# Side-chain replacements in an antibody Fv against DNA polymerase III subunit chi

The site on DNA polymerase III subunit chi from Cysteiniphilum poses a mixed chemical problem. Nonpolar side chains lie among glutamines and flexible, positively charged residues, so a binder has to cover greasy surface while compensating the polar groups it takes out of water. All structures and changes in binding described here are predicted by computation, and none is measured.

Target sequence: MNIDFFILPTQDDEQFYQFVSTQVKSYYEAGKTVVIYAEDLSCKELDARLWFNGKDDFLPHAYMAEVSPDYAKLPVVLVSEAASLKGINKDILIDLTLSDMPASNELKHLVKIVDQEPLRLQASRRYYKALQQQGFTINVHKI

Starting Fv: VH: QVQLVQSGAEVKKPGASVKVSCKAFGYTDIYYYMHWVRQAPGQGLEWVGWINIYNGNTNYAQKFQGRVTMTRDTSISTAYMELSRLRSDDTAVYYCARDDMGVGILEIWGQGTMVTVSS VL: DIQMTQSPSSVSASVGDRVTIACRASESIKSSLNWYQQRPGKAPQLLIYAADFLQSGVPSRFSGSGSGTDFTLTINSLQPEDFATYYCQQGKSDPTTFGGGTKLEIK

Computed backbone of the complex, before any changes:
Amino acid sequence: MNIDFFILPTQDDEQFYQFVSTQVKSYYEAGKTVVIYAEDLSCKELDARLWFNGKDDFLPHAYMAEVSPDYAKLPVVLVSEAASLKGINKDILIDLTLSDMPASNELKHLVKIVDQEPLRLQASRRYYKALQQQGFTINVHKI
Amino acid sequence: QVQLVQSGAEVKKPGASVKVSCKAFGYTDIYYYMHWVRQAPGQGLEWVGWINIYNGNTNYAQKFQGRVTMTRDTSISTAYMELSRLRSDDTAVYYCARDDMGVGILEIWGQGTMVTVSS
Amino acid sequence: DIQMTQSPSSVSASVGDRVTIACRASESIKSSLNWYQQRPGKAPQLLIYAADFLQSGVPSRFSGSGSGTDFTLTINSLQPEDFATYYCQQGKSDPTTFGGGTKLEIK
Repeated sequence: MNIDFFILPTQDDEQFYQFVSTQVKSYYEAGKTVVIYAEDLSCKELDARLWFNGKDDFLPHAYMAEVSPDYAKLPVVLVSEAASLKGINKDILIDLTLSDMPASNELKHLVKIVDQEPLRLQASRRYYKALQQQGFTINVHKI
Repeated sequence: QVQLVQSGAEVKKPGASVKVSCKAFGYTDIYYYMHWVRQAPGQGLEWVGWINIYNGNTNYAQKFQGRVTMTRDTSISTAYMELSRLRSDDTAVYYCARDDMGVGILEIWGQGTMVTVSS
Repeated sequence: DIQMTQSPSSVSASVGDRVTIACRASESIKSSLNWYQQRPGKAPQLLIYAADFLQSGVPSRFSGSGSGTDFTLTINSLQPEDFATYYCQQGKSDPTTFGGGTKLEIK
């Protein structure tokens, strides 16, 4: 399993969600499928940003809490509950939660986006150490 | 439990160079930043720079640009800081400190290496 | 570069006292402020990160507060092992910078 941590120098939510949106678009354009795991409000914020992404082409995506299960086949999906990850097979999981999501070799690629907002930083430091203690290799990208 | 063990004290003359080592024990990953921080006798802490252990990229404080070189050898879990053209005001304890995520949090420190520069 | 100013430079206190140490940044660092304890002849040790989060293993008598430019470290009910020098440090941007330190002495 590949694990990437992206470390942003900023603390505000606007720059956080803008980076997430840019990263998702980059993965989609590279032919990768993505699941975003975040709290409900964050999923709604990102869903809107992915819909109105300036002059860029339409990015096929769905927030699974608001649509039928058939939409899970779209290249980009957002989920707000860990149970909703069951049966979703995507190339990349972007975890924006403050939880220690269980890592396994069944995940192909885990992405964590970290900034200087205190709660996100604290949760990410805890998760980083938990992953290290399990023997995972973590690639860190200071932006 | 990661521990950082530094090389022993050095006495140098002005104009010489010193190379301090910092060896990591207890965990073998390479995905972290190593900072170097110095402290002159009776003085506060002064940042020298960092090296990314994985890719070897560095960032030095402007004061040390052109005089400091940070390197690492991942095969022996060791980071190095070399300071050239030494002056008497370079007399200090030099610490290595580990920053796991590059977020400026210096969580684990070496014991320090005293470098004395005297004529 | 972001300059960090600590006050006081030293303080004398007794076991059981409450002590506060102030740290001021020359520009907003939001919450990117860390605190270190250095005992005589020893390396610094991380106490608090991101202004108010205790590092694992740090006693609860230590607390941090503040954001923006003004920050405080508080030590409640001083213990003999707390007599040391305390440093703040901004982690927002390179070069990372330290305050001048506050020496806490037993009275």

Numbering is sequential along each chain and follows no antibody scheme. Binder residues are marked heavy or light, and unmarked residues belong to the target. Each round modifies the best design so far and is compared with it.

Round 1. Heavy Y27T, Y31I and D100I together lower computed binding. In the starting design, heavy Tyr27 rests on Gln132 and hydrogen-bonds to its backbone, heavy Tyr31 covers Thr137 and Ile138, and the backbones of heavy Tyr31 and Asp100 bond to Tyr128. The variant cannot be placed reliably on the target, and no single replacement can be blamed.

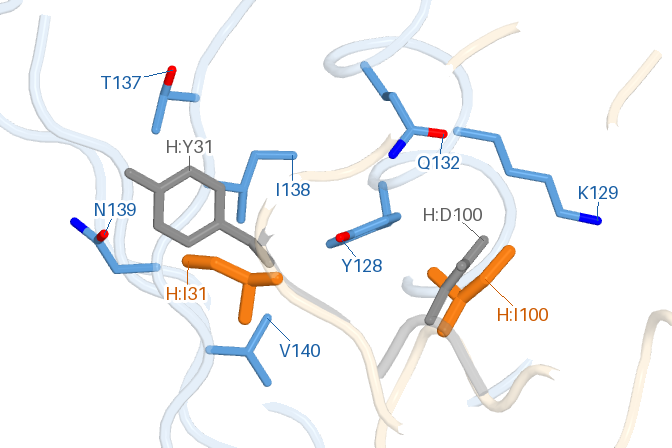
Heavy Y31I and D100I near Tyr128, Gln132 and Ile138, with old side chains gray, new ones orange and target residues blue. These views use one predicted model apiece and draw its polar contacts as dashes; only those that persist from model to model count as bonds in the text.

Round 2. With heavy I105Q, computed binding goes down. Heavy Ile105, in CDR-H3, lies against Arg125. A polar amide may be a poorer partner for the arginine's hydrocarbon stem, but the variant's pose is too uncertain to confirm this. The starting design stays.

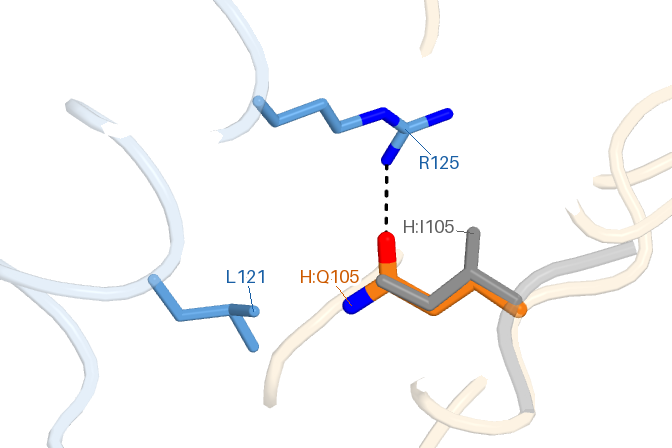
Heavy I105Q beside Leu121 and Arg125.

Round 3. Light S31D raises computed binding and is carried forward. The serine in CDR-L1 touches Pro118, and the aspartate keeps that contact while adding a hydrogen bond to Gln11. A carboxylate is a good acceptor for a glutamine amide, which probably helps. Elsewhere, light Ser32 and the backbone of heavy Val103 gain bonds to Gln116, and light Ala50 meets Pro118.

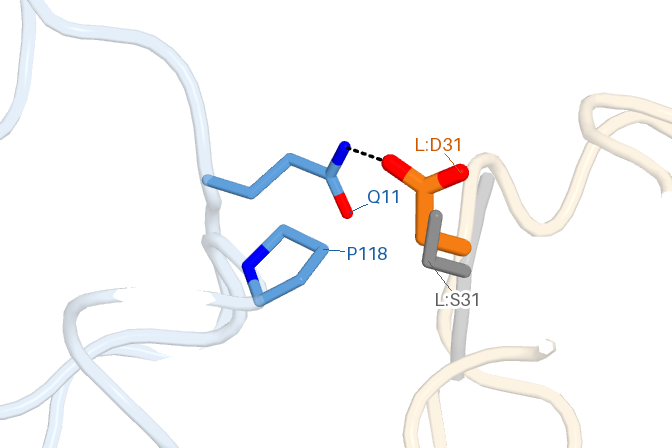
Light S31D with Gln11 and Pro118.

Round 4. Heavy Y31N, light K30G and light D52Y are combined, and computed binding goes up. Heavy Asn31 gives up the tyrosine's packing on Thr137 and Asn139 but hydrogen-bonds to the Ile138 backbone. Light Gly30 loses most of the lysine's contact with Gln11, while light Tyr52 reaches Pro118 from a position that had no lasting contact. Both bonds to Gln116 disappear. An aromatic ring suits proline, and removing a lysine may suit a basic site, but the contributions cannot be separated. All three are kept.

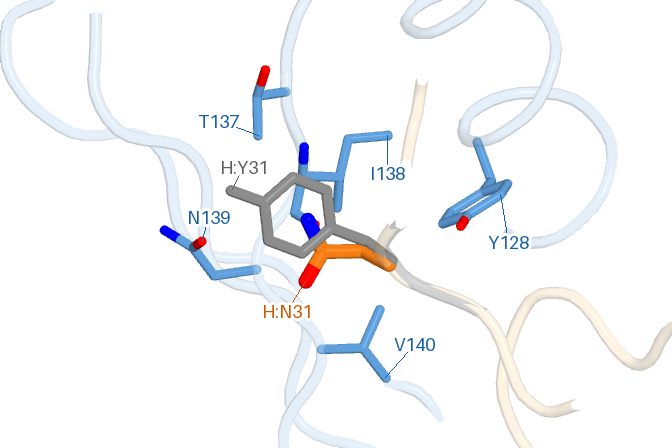
Heavy Y31N near Tyr128, Thr137, Ile138 and Asn139.

Round 5. Heavy D29F sends computed binding down. The aspartate in CDR-H1 hydrogen-bonds to Gln132, whereas phenylalanine finds no stable partner. Heavy Asn31 gains contacts with Gln132 and the Phe136 backbone, and heavy Tyr32 with Tyr128, but these apparently do not make up for the lost carboxylate.

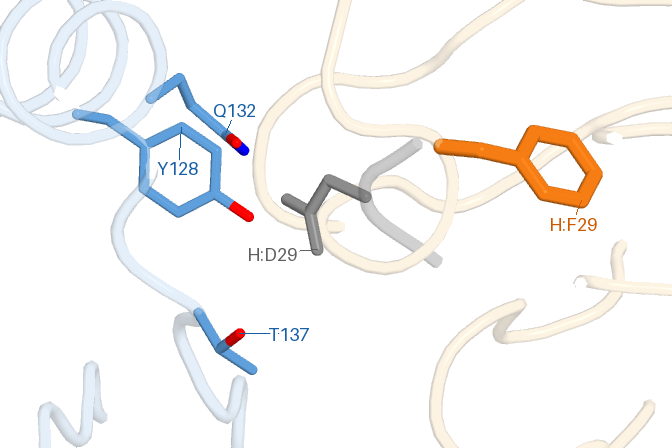
Heavy D29F with Tyr128, Gln132 and Thr137.

Round 6. After light F53I, computed binding goes up by a large margin, and the replacement is retained. Both side chains sit against Pro118 and Gln122 from CDR-L2, and the only other change is that heavy Met101 leaves Ser124. The compact, branched isoleucine may fit this helix better than a flat ring, although the contacts alone do not explain so large a gain.

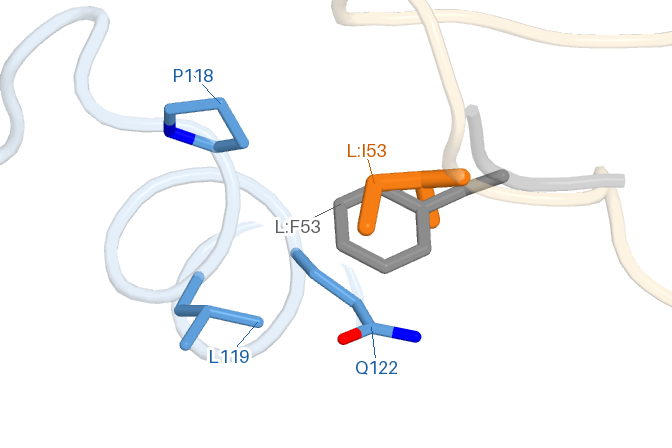
Light F53I beside Pro118, Leu119 and Gln122.

Round 7. Heavy N31W leaves computed binding about the same. Tryptophan preserves the backbone bond to Tyr128 and exchanges the asparagine's contacts with Ile138 for packing against Val140 and Lys142. The added surface plausibly offsets the lost hydrogen bond. Asparagine remains in place.

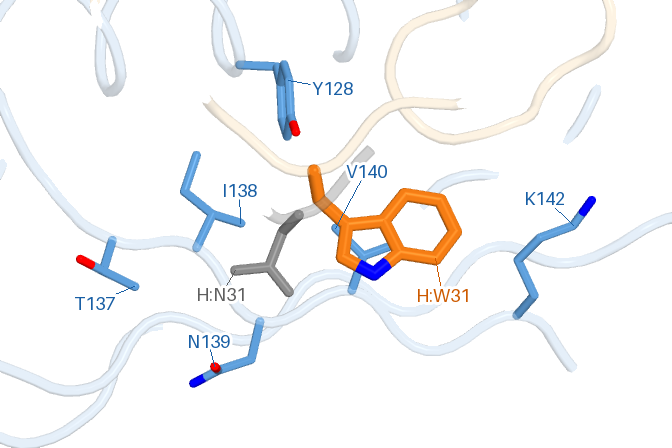
Heavy N31W among Tyr128, Ile138, Val140 and Lys142.

Round 8. With heavy M101L, computed binding is essentially unchanged. The methionine in CDR-H3 nestles among Phe5, Ile7, Arg125 and Tyr128, and leucine keeps all of these except Phe5. Meanwhile heavy Val103 meets Gln116, and light Lys92 bonds to the Pro9 backbone. Leucine seems an adequate nonpolar substitute, but it is not adopted.

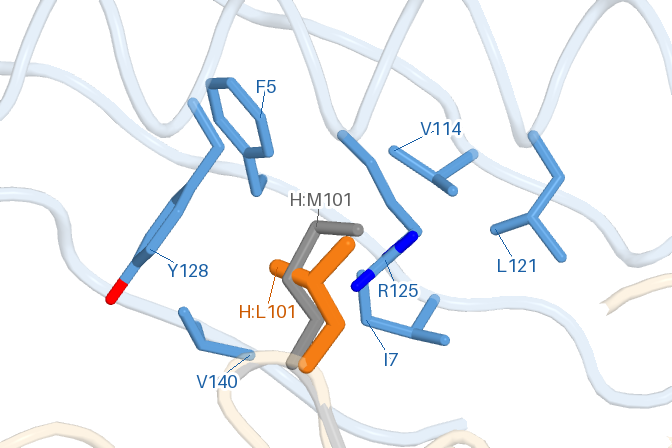
Heavy M101L with Phe5, Ile7, Arg125 and Tyr128.

Round 9. Light K92M drives computed binding far down. The lysine in CDR-L3 only grazes Pro9, the methionine makes no lasting contact, and the Fv shifts on the target. So faint an original contact does not account for the loss, and a residue with little direct contact is therefore not necessarily free to change.

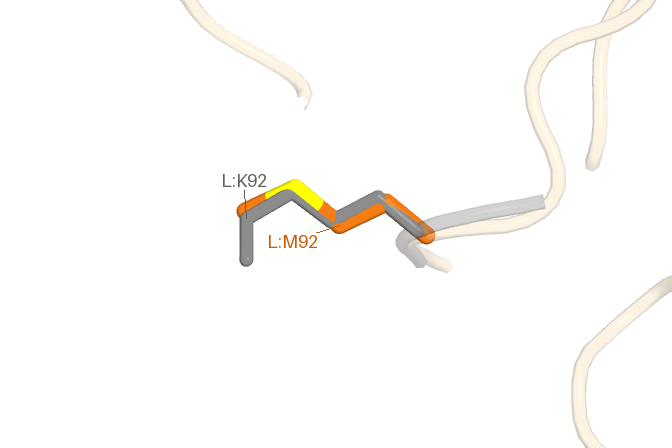
Light K92M, with the old binder laid onto the new pose and no target residue close enough to draw.

Round 10. Heavy Y33I, light Y52H and light I53L together bring computed binding down sharply. Heavy Ile33 loses the tyrosine's marginal touch on Lys142. Light His52 still meets Pro118, light Leu53 still meets Pro118 and Gln122, and the bonds to Gln116 return. These modest changes do not explain the result, and the responsible replacement is unknown.

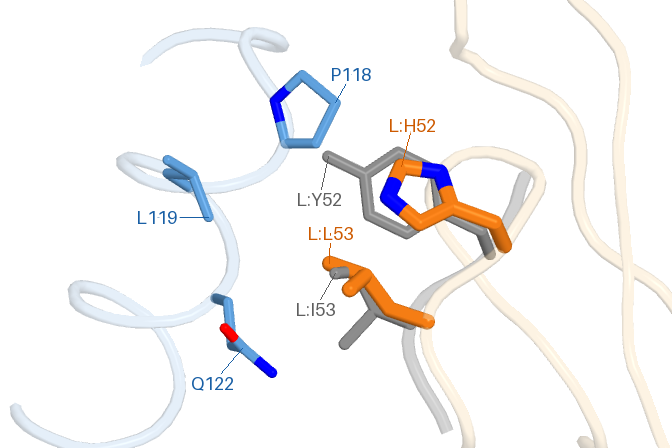
Light I53L and Y52H near Pro118, Leu119 and Gln122.

Round 11. Heavy D100K causes a large fall in computed binding. The aspartate lies against Tyr128, and the lysine variant has no dependable pose. Reversing the charge near Arg125 and Lys129 could introduce repulsion, or it could disturb the shape of CDR-H3.

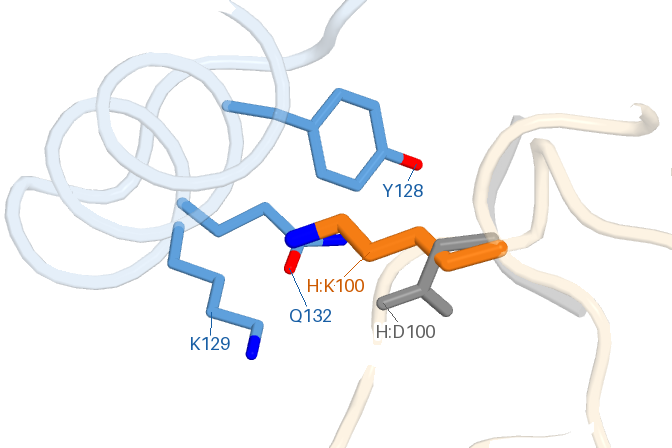
Heavy D100K, laid onto the earlier design's pose, with Tyr128, Lys129 and Gln132.

Round 12. With light D31Y, I53K and K92L, computed binding goes far down. The replacements remove the carboxylate that bonds to Gln11, put a charge where isoleucine meets Pro118 and Gln122, and again take away the lysine near Pro9. Each is a plausible liability, but they are tested together and the new contacts cannot be modelled with confidence.

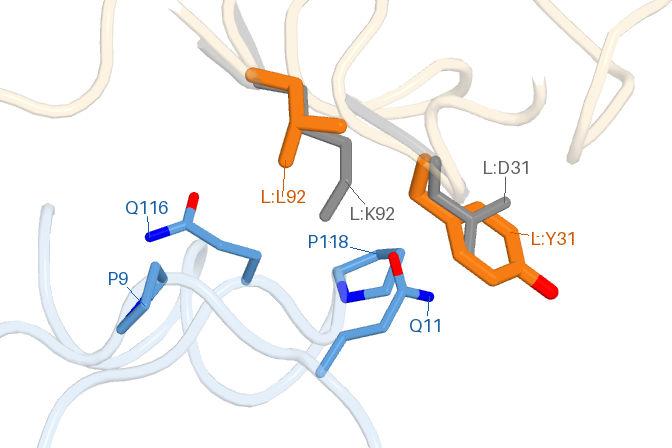
Light D31Y and K92L, laid onto the earlier design's pose, near Pro9, Gln11, Gln116 and Pro118.

Round 13. Heavy M101V lowers computed binding steeply. Valine retains Ile7 and Tyr128 and picks up Val140, but loses Phe5 and Arg125. Because leucine gives up Phe5 without evident cost, the likelier cause is that the shorter, beta-branched valine fills the space poorly and no longer reaches Arg125.

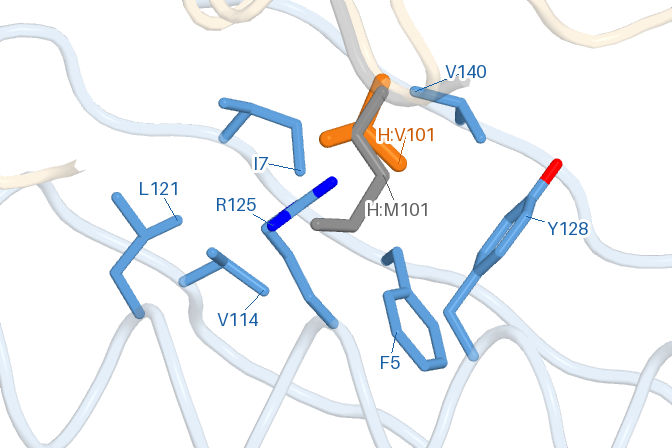
Heavy M101V among Phe5, Ile7, Arg125, Tyr128 and Val140.

Round 14. On making heavy Y54K, computed binding goes up, and the variant becomes the best design so far. The tyrosine in CDR-H2 has no persistent contact, whereas lysine donates a hydrogen bond to the Val140 backbone. Its reach to this strand probably helps, despite the site's positive charge. Heavy Asp29 also gains a bond to Tyr128 and heavy Met101 touches Val140, while the bonds from heavy Asn31 to Tyr128 and light Gln55 to Arg125 are lost.

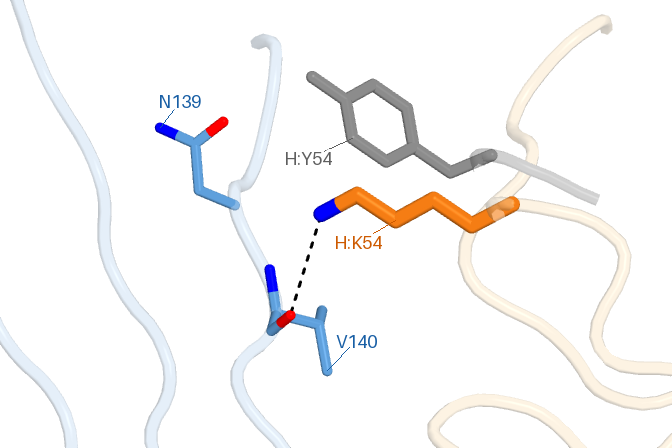
Heavy Y54K beside Asn139 and Val140.

Round 15. Light I53S takes computed binding a long way down. Serine scarcely reaches Pro118 and Gln122, and the packing of heavy Met101 on Val140 and heavy Val103 on Leu121 is lost too. Heavy Asn31 and Asp100 regain backbone bonds to Tyr128, and heavy Met101 meets Val114. These gains appear unable to replace nonpolar bulk against the helix.

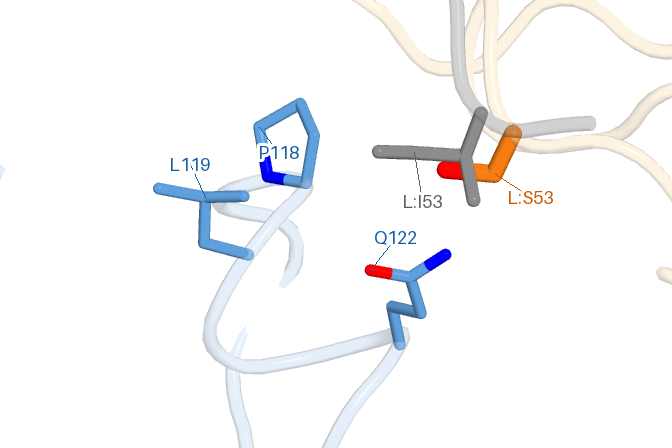
Light I53S with Pro118, Leu119 and Gln122.

Round 16. Heavy Y27D, N31P and G102A together reduce computed binding greatly. Heavy Asp27 only brushes Gln132, where the tyrosine packs, and heavy Pro31 loses the asparagine's contacts with Ile138 and Val140. Heavy Ala102 keeps the backbone bond to Lys142. Heavy Asp29 also parts from Tyr128, and heavy Met101 from Val140. The pattern suggests a disturbed CDR-H1, though no replacement is tested alone.

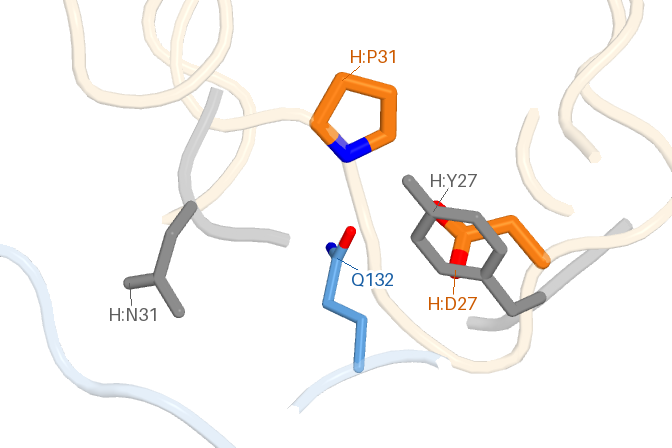
Heavy N31P and Y27D near Gln132, with the old binder laid onto the new pose.

The best design overall is that of round 14, with computed binding far above that of the start. It carries heavy Y31N and Y54K with light K30G, S31D, D52Y and F53I.

Final Fv: VH: QVQLVQSGAEVKKPGASVKVSCKAFGYTDINYYMHWVRQAPGQGLEWVGWINIKNGNTNYAQKFQGRVTMTRDTSISTAYMELSRLRSDDTAVYYCARDDMGVGILEIWGQGTMVTVSS VL: DIQMTQSPSSVSASVGDRVTIACRASESIGDSLNWYQQRPGKAPQLLIYAAYILQSGVPSRFSGSGSGTDFTLTINSLQPEDFATYYCQQGKSDPTTFGGGTKLEIK

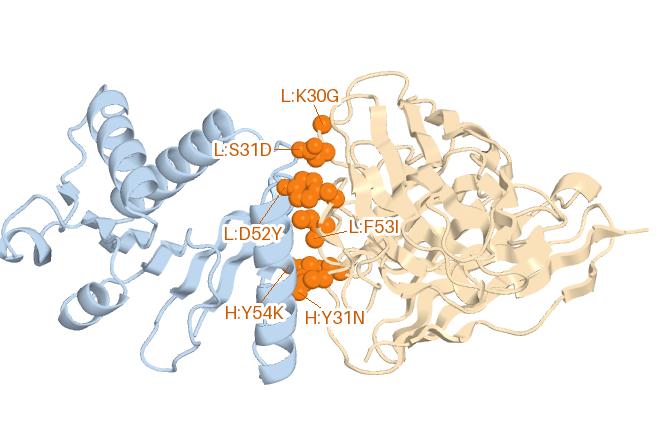
The whole final complex, with the target pale blue, the binder pale orange and side chains that differ from the start as orange spheres.

The predictions favor a binder with well-fitted nonpolar side chains in two places. Heavy position 101 needs the reach of methionine or leucine among Ile7, Arg125 and Tyr128. Light position 53 does best with isoleucine against Pro118 and Gln122, with light Ala50 and Tyr52 also covering the proline. Heavy Ile105 on Arg125 is likewise preferred to glutamine.

Around these contacts, the favored side chains are polar: aspartate at light 31 for Gln11, aspartate at heavy 29 for Tyr128 and Gln132, and lysine at heavy 54 for the Val140 backbone. Heavy position 31 accepts either asparagine or tryptophan. The modelled interface also includes salt bridges from heavy Glu107 to Arg125 and Lys129, a backbone bond from heavy Gly102 to Lys142, and packing by heavy Tyr27, heavy Val103 and light Tyr49, although no round isolates their contributions.

The predictions argue against valine at heavy 101, serine at light 53, lysine in place of heavy Asp100, and nonpolar replacements for heavy Asp29 or light Lys92. Charge is best judged position by position, since lysine is favored at some places on this binder and strongly disfavored beside Tyr128 and Lys129.